The starting design is a 65-residue minibinder that rests two helices against a PemK/MazF family toxin from a gammaproteobacterial type II toxin-antitoxin system. All structures and binding effects described here come from computation, not measurement.

Target: MPITIHPRPGQILKCDFSEGFKEPEIVKRRPVLVLASYDSRPGLVTVACLSTQEPNPPRDYHMVMQKGMLPQLGEFQKDTTWLKGDMVYTVGFHRLDRIRLGKKDPLTGKRVYFTQRLSRETMKSVYTCVLHGLKIGHISHHL

Starting design: MEEEEEEEIEQKIFIAFAIIYAYFFGDDDDDDSSSSSASFSSDDEEFAKRMAQVRKEVRENHRRR

Folding the sequences together gives this model.
């Protein structure tokens, strides 16, 4: 079920890139990190992709997401996940869904979803990477 | 050519504004905003000054390229 309300920065969602994308672009569902939500632009969210591919060489717009920086992601949980600050997209709500965790709660019958947000401290590092990815990393001192 | 380059600069500035705004004001719900942020109009002025400085820094650095 796609989201219907603006997510908060630091949330991790599942994004469907299958429609309108072609290889070598991302063409399947991937976890994404919410960077900003545009109240003035209803139905749009700016996100950054999370990747398990280690960059070689790492650049100043790459950040390893240590296990302690990310909450539990269920089936997407990996030992090493990278934030790539040059892979920023603005997508519609229809591409975004909450990440399901495990099976339904047998007592309530409801699905369990990932709802935690990255800390503000972690998001400062994320935003710095994104600024470097835009080649404006020199303004990161404003954070 | 210059029009396309100007659009790229403005897109970068827009994303920078969105990111900085999200970082400083990205906390939950209107209740928090009504209890503290709304009572300090100087925060809005300070943010506007910061964003003007950001725009200046982005455009100055781009011009050197």
């Amino acid at each position: 079920m796609p989201i219907t309300i603006h997510p908060r920065p630091g949330q991790i969602l599942k994004c469907d890139f299958s429609e309108g994308f072609k290889e070598p672009e991302i063409v399947k569902r991937r976890p994404v990190l919410v960077l900003a939500s545009y109240d003035s632009r209803p139905g749009l969210v700016t996100v950054a992709c999370l990747s398990t591919q280690e960059p070689n060489p790492p650049r100043d717009y790459h950040m390893v997401m240590q296990k302690g920086m990310l909450p539990q992601l269920g089936e997407f949980q990996k030992d090493t996940t990278w934030l790539k600050g040059d892979m920023v997209y603005t997508v519609g709500f229809h591409r975004l869904d909450r990440i399901r965790l495990g099976k339904k709660d047998p007592l309530t019958g409801k699905r369990v979803y990932f709802t935690q947000r990255l800390s503000r401290e972690t998001m400062k590092s994320v935003y710095t990477c994104v600024l470097h990815g835009l080649k404006i990393g020199h303004i990161s001192h404003h954070l | 050519m210059e029009e396309e380059e100007e659009e790229e600069i403005e897109q970068k500035i827009f994303i920078a504004f969105a990111i900085i705004y999200a970082y400083f004001f990205g906390d939950d719900d209107d209740d928090d905003s009504s209890s503290s942020s709304a009572s300090f109009s100087s925060d809005d002025e300070e943010f506007a000054k910061r964003m003007a400085q950001v725009r200046k820094e982005v455009r100055e650095n781009h011009r050197r390229r």

On the binder's first helix, Lys12 and Ile15 meet target Leu134, while Ile19 and Tyr23 lie against target Tyr127. The following loop reaches target Arg117, and the second helix covers target His138 and His142. Each step edits the baseline, the best binder so far.

## Step 1: Positions 27 and 61

Changing aspartate 27 to tyrosine and asparagine 61 to histidine brings a predicted gain of affinity. Asp27 only grazes target Arg8, whereas Tyr27 hydrogen-bonds to the target backbone at Pro9 and Leu118 and nestles among Pro9, Arg117, Ser119, Arg120 and Met123. His61 simply keeps the contact with target His138, so the tyrosine is the likelier contributor, though it is not tested alone. Both edits carry forward.

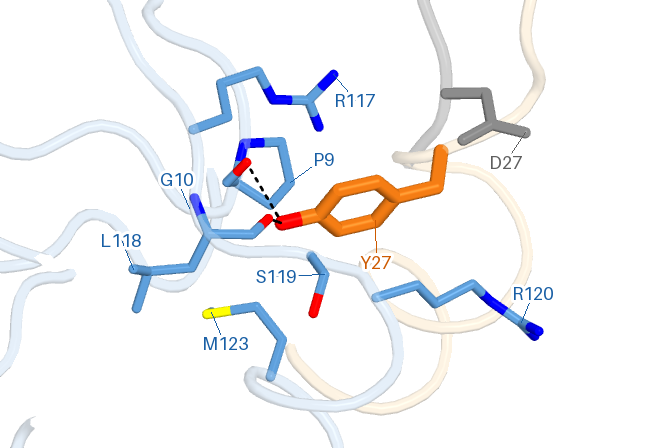
Aspartate 27 to tyrosine near target Pro9, Leu118 and Arg120, with the old side chain gray, the new orange and target residues blue. In every panel, a dashed line is a polar contact in that particular model; the text follows the consensus of the predictions, so the two can differ.

## Step 2: Positions 23 and 26

The binder bearing tyrosine 23 to phenylalanine and glycine 26 to tyrosine is predicted to stick less well than the baseline. Phe23 keeps its packing but loses a backbone hydrogen bond to target Arg120. Although Tyr26 reaches target Pro9 and Tyr38, replacing a flexible glycine may strain the loop.

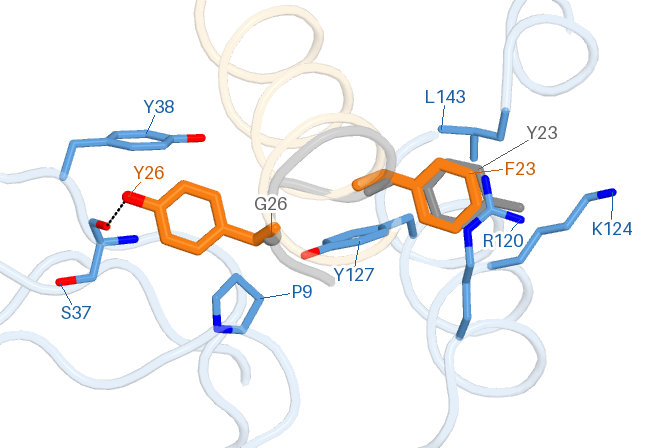
Tyrosine 23 to phenylalanine and glycine 26 to tyrosine, with target Pro9, Tyr38 and Arg120.

## Step 3: Positions 19 and 58

With isoleucine 19 to valine and valine 58 to threonine, the modelled binder holds less tightly. Val19 retains its partners with a shorter side chain, while Thr58 nearly loses touch with target Ile136 and Ile139. Both edits remove nonpolar surface, a plausible cost against hydrophobic neighbours.

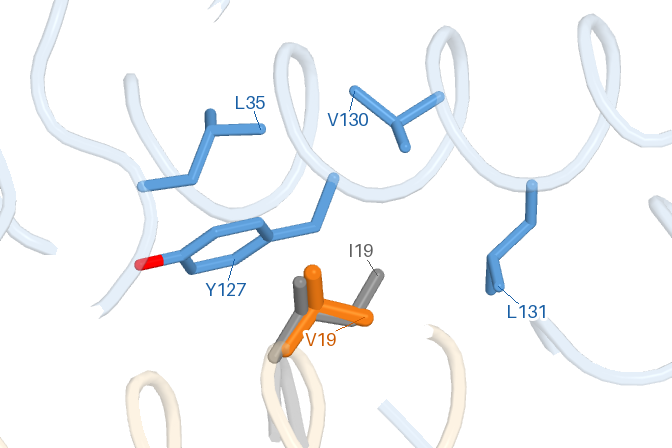
Isoleucine 19 to valine beside target Tyr127 and Leu131.

## Step 4: Positions 15, 16 and 57

For isoleucine 15 to valine, alanine 16 to lysine and glutamate 57 to methionine, predicted binding is sharply down. No reliable complex emerges. Lys16 may force a charge toward target Leu131 and Ile136, and methionine cannot reproduce the glutamate's hydrogen bonds to target His141 and His142.

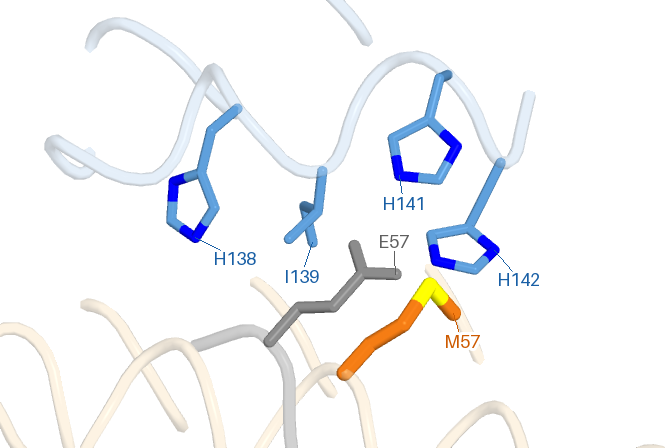
Glutamate 57 to methionine, overlaid on the baseline pose near target His141 and His142.

## Step 5: Positions 20 and 27

Changing isoleucine 20 to aspartate and tyrosine 27 to glutamate brings a large predicted loss of affinity. The binder's placement becomes uncertain, plausibly because the loop loses its well-seated ring and a charge arrives near target Leu143.

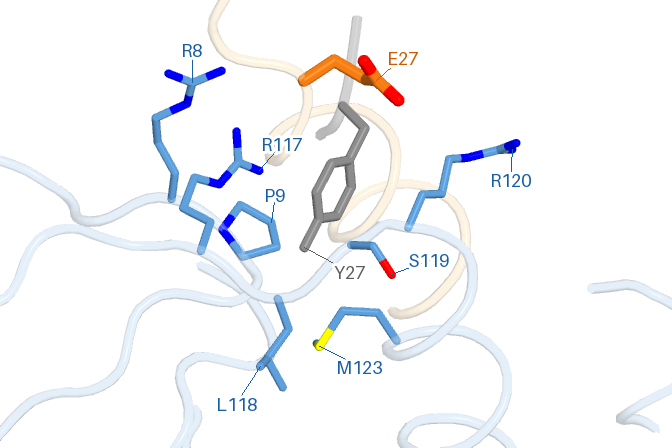
Tyrosine 27 to glutamate, overlaid on the baseline pose near target Pro9 and Arg120.

## Step 6: Positions 14 and 23

The binder bearing phenylalanine 14 to serine and tyrosine 23 to phenylalanine is expected to stick about as well as the baseline, which stays. Ser14 gives up target Tyr38, while Phe23 preserves all the tyrosine's contacts. The hydroxyl seems dispensable, pointing to the glycine edit as the liability in step 2.

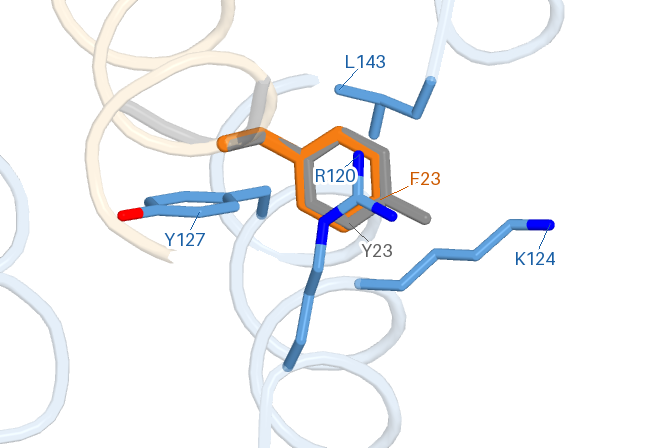
Tyrosine 23 to phenylalanine beside target Arg120, Lys124 and Tyr127.

## Step 7: Positions 19, 22 and 50

With isoleucine 19 to threonine, alanine 22 to aspartate and arginine 50 to histidine, the modelled binder holds far less tightly. It finds no convincing position. Positions 19 and 22 previously faced largely nonpolar target residues, including Leu131, Pro9 and Ala36, which probably accommodate polar groups poorly.

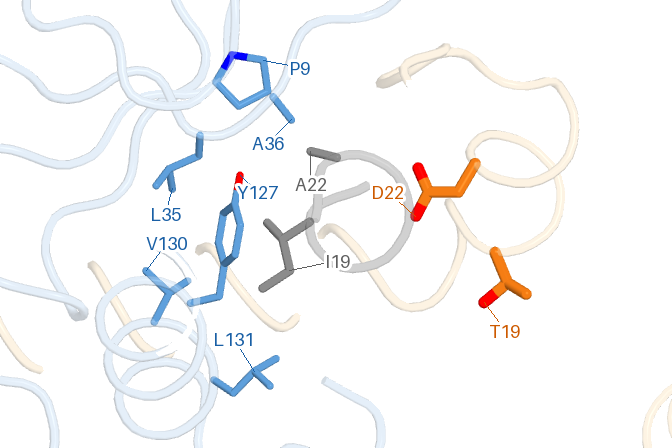
Isoleucine 19 to threonine and alanine 22 to aspartate, overlaid on the baseline pose near target Ala36 and Tyr127.

## Step 8: Positions 17 and 19

For phenylalanine 17 to arginine and isoleucine 19 to leucine, predicted binding is up. Leu19 keeps target Tyr127 and exchanges Leu131 for Leu35 and Val130, suggesting that its branching fits this hydrophobic patch better. Position 17 makes no lasting contact in either form, but could contribute indirectly. Both edits join the baseline.

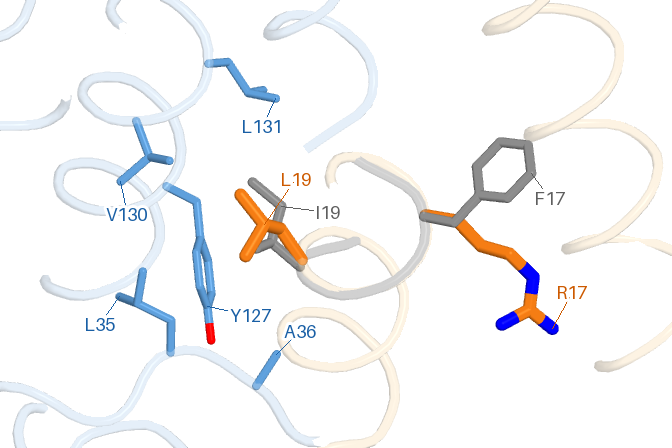
Isoleucine 19 to leucine and phenylalanine 17 to arginine, with target Leu35, Tyr127 and Val130.

## Step 9: Positions 12, 26 and 50

Changing lysine 12 to tyrosine, glycine 26 to alanine and arginine 50 to glutamine brings a large predicted loss of affinity. The original residues hydrogen-bond to target Leu134, Arg117 and His142, respectively. Any of these links may suffer, but there is no trustworthy structure to show which.

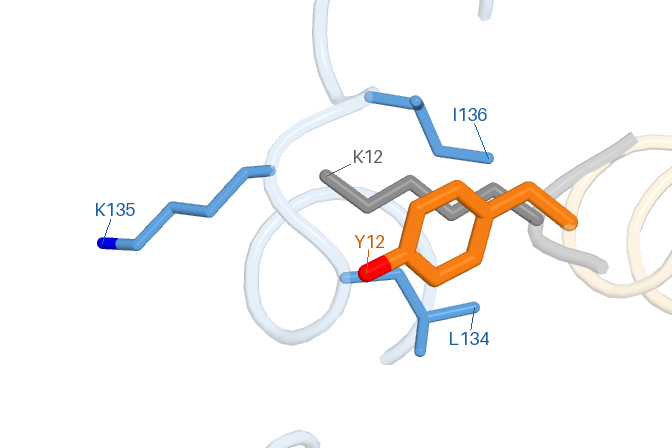
Lysine 12 to tyrosine beside target Leu134 and Ile136.

## Step 10: Positions 22 and 50

The binder bearing alanine 22 to valine and arginine 50 to alanine is predicted to stick less well than the baseline. Ala50 loses the hydrogen bond to the backbone of target His142. Val22 keeps its partners, but its bulk may shift the helix, since binder Phe14 and Ala18 both leave target Tyr38.

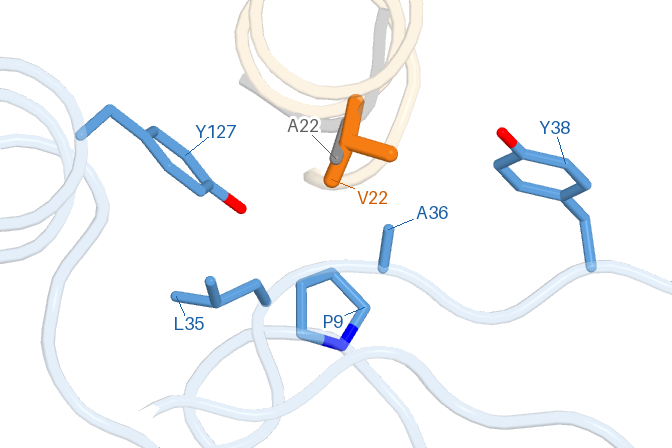
Alanine 22 to valine beside target Pro9, Ala36 and Tyr38.

## Step 11: Positions 50 and 58

With arginine 50 to lysine and valine 58 to asparagine, the modelled binder holds less tightly. Lys50 preserves the arginine's contacts. Asn58 trades packing against target Ile136 for a hydrogen bond to target His138, apparently a poor exchange.

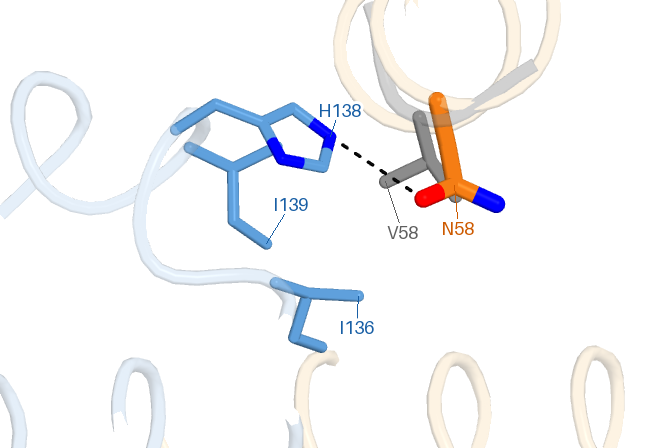
Valine 58 to asparagine beside target Ile136 and His138.

## Step 12: Positions 23 and 24

For tyrosine 23 to histidine and phenylalanine 24 to leucine, predicted binding is essentially flat, and neither edit is kept. His23 maintains the tyrosine's contacts. Leu24 loses target Leu143, suggesting that this contact matters little.

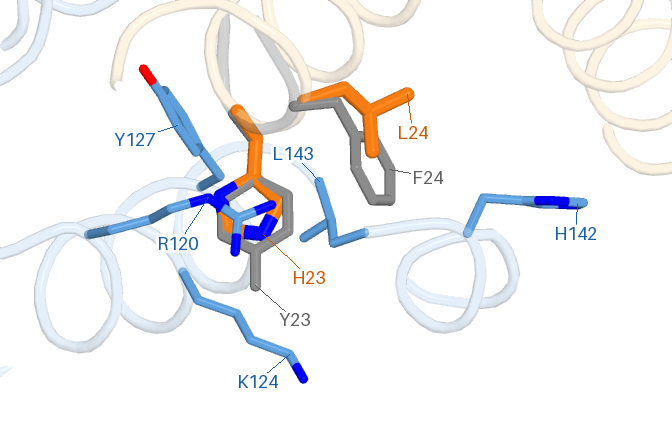
Tyrosine 23 to histidine and phenylalanine 24 to leucine, with target Arg120, Tyr127 and Leu143.

## Step 13: Positions 12 and 58

Changing lysine 12 to methionine and valine 58 to glutamine brings a large predicted loss of affinity. Met12 still touches target Ile136 but lacks the amine that bonds to the backbone of target Leu134. Gln58, like asparagine, swaps hydrophobic packing for a bond to target His138. Contacts with target Tyr38 and Arg41 also disappear, so several losses may combine.

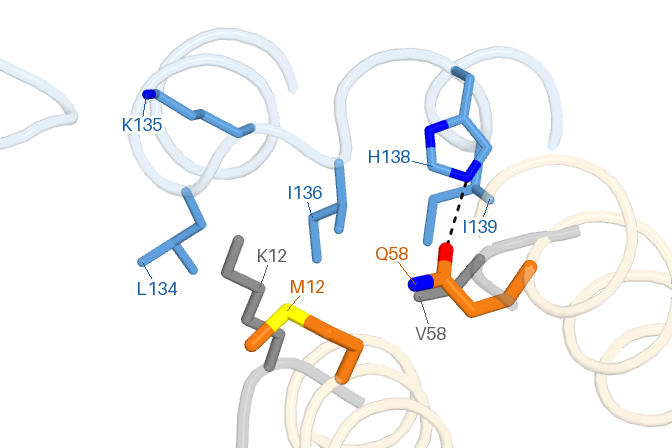
Lysine 12 to methionine and valine 58 to glutamine, with target Leu134, Ile136 and His138.

## Step 14: Positions 2, 23 and 36

The binder bearing glutamate 2 to serine, tyrosine 23 to leucine and serine 36 to lysine is predicted to stick better than the baseline. Leu23 retains the ring's partners and adds target Met123, while binder Ala22 gains target Tyr127. Closer nonpolar packing is a plausible cause, although the other two edits, which make no stable target contact, cannot be excluded. All three carry forward.

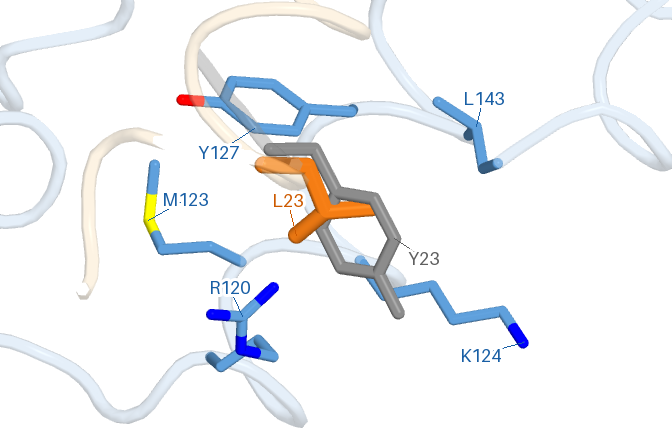
Tyrosine 23 to leucine beside target Met123, Tyr127 and Leu143.

## Step 15: Positions 14, 23 and 50

With phenylalanine 14 to tyrosine, leucine 23 to methionine and arginine 50 to tyrosine, the modelled binder holds less tightly. Tyr14 loses target Tyr38, and Met23 loses target Met123. Yet Tyr50 adds a hydrogen bond to target His142 and new contacts form elsewhere, so the interface does not clearly explain the decline.

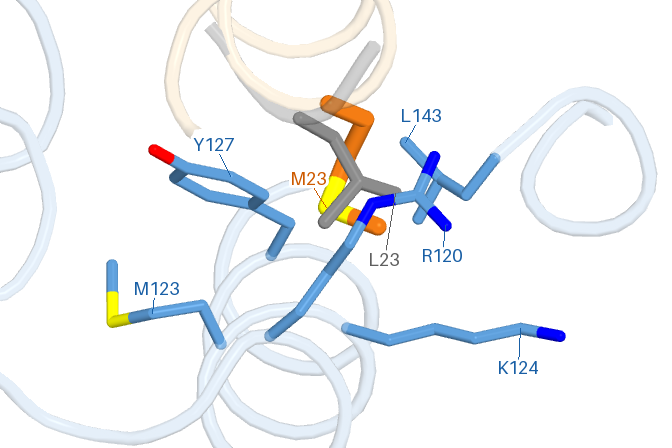
Leucine 23 to methionine beside target Met123 and Tyr127.

## Step 16: Positions 18 and 53

For alanine 18 to glycine and glutamine 53 to glutamate, predicted binding is about level, and the baseline stands. Losing the methyl group loosens contact with target Tyr38 at little apparent cost, while Glu53 still lies against target His142.

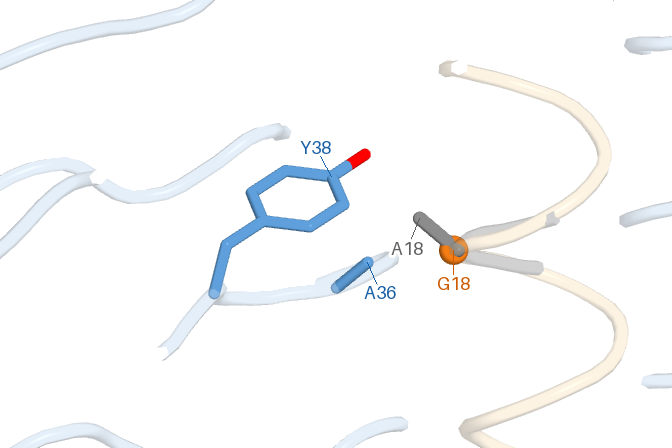
Alanine 18 to glycine beside target Ala36 and Tyr38.

## Step 17: Positions 19 and 27

Changing leucine 19 to arginine and tyrosine 27 to phenylalanine brings a large predicted loss of affinity. The binding geometry is unresolved. Arg19 would place a charge against target Tyr127 and Val130, and Phe27 lacks the hydroxyl for bonding to the target backbone. Either could be responsible.

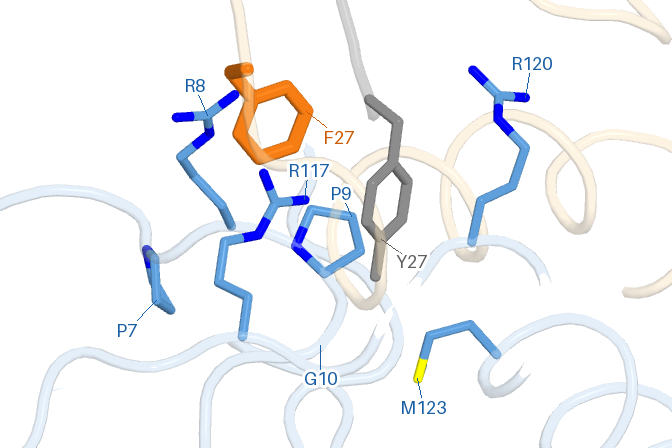
Tyrosine 27 to phenylalanine, overlaid on the baseline pose near target Pro9 and Arg117.

## Step 18: Positions 14, 24 and 29

The binder bearing phenylalanine 14 to serine, phenylalanine 24 to histidine and aspartate 29 to phenylalanine is expected to stick about as well as the baseline, which is retained. His24 keeps target Leu143, but Ser14 leaves target Tyr38 and Arg41, and Phe29 forfeits salt bridges to target Arg8 and Arg117. These lost contacts appear secondary.

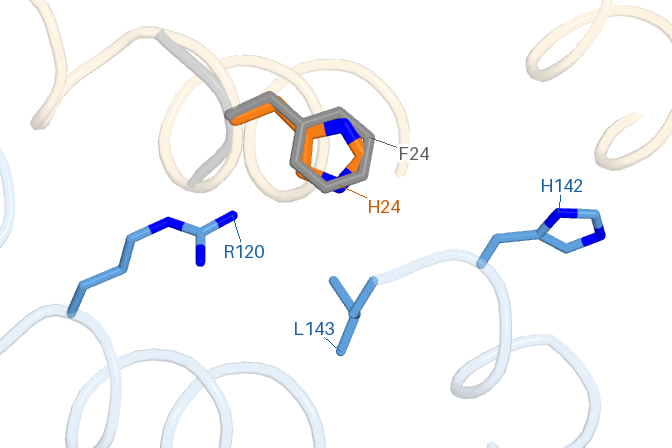
Phenylalanine 24 to histidine beside target Leu143.

## Step 19: Positions 19 and 50

With leucine 19 to proline and arginine 50 to valine, the modelled binder holds far less tightly. It cannot be placed reliably. Proline probably disrupts the first helix, and valine cannot supply the arginine's hydrogen bond to target His142.

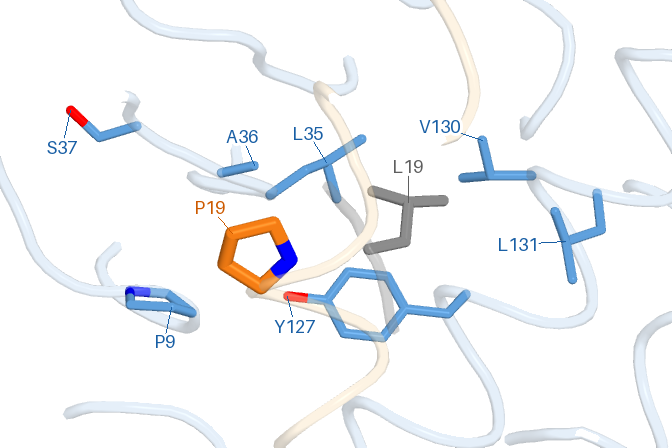
Leucine 19 to proline, overlaid on the baseline pose near target Tyr127 and Val130.

## What the predictions favor

The best design comes from step 14 and is predicted to bind far better than the start. Its retained edits give it Ser2, Arg17, Leu19, Leu23, Tyr27, Lys36 and His61.

Final design: MSEEEEEEIEQKIFIARALIYALFFGYDDDDDSSSKSASFSSDDEEFAKRMAQVRKEVREHHRRR

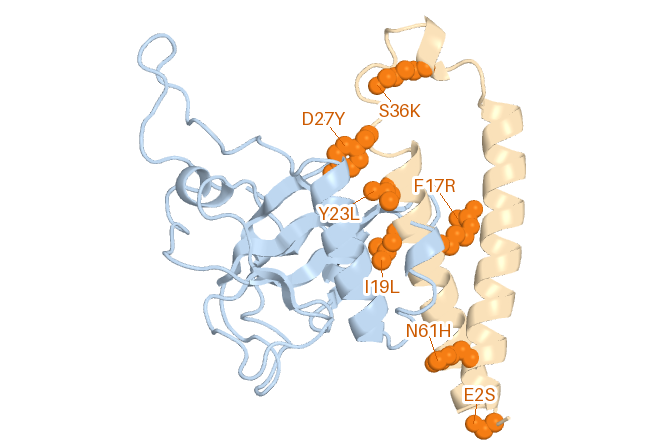
The final complex, with the target pale blue, the binder pale orange and side chains that differ from the start as orange spheres.

Because edits always come in groups, preferences at single positions remain inferences. The predictions favor a nonpolar face on the binder's first helix, with Leu19, a small Ala22 and Leu23 around target Tyr127; position 23 also tolerates rings. In the loop, they favor a flexible Gly26 and a Tyr27 that both packs and bonds to the target backbone. Toward the target's C-terminus, they favor a hydrophobic binder Val58 together with hydrogen bonds from binder Lys12, Arg50 and Glu57.

Binder positions 14, 18, 24, 29 and 53 appear more forgiving. The predictions disfavor designs with charges at 16, 19, 20 or 22, proline in the first helix, polar residues at 58, or replacements for Lys12, Gly26 or Tyr27.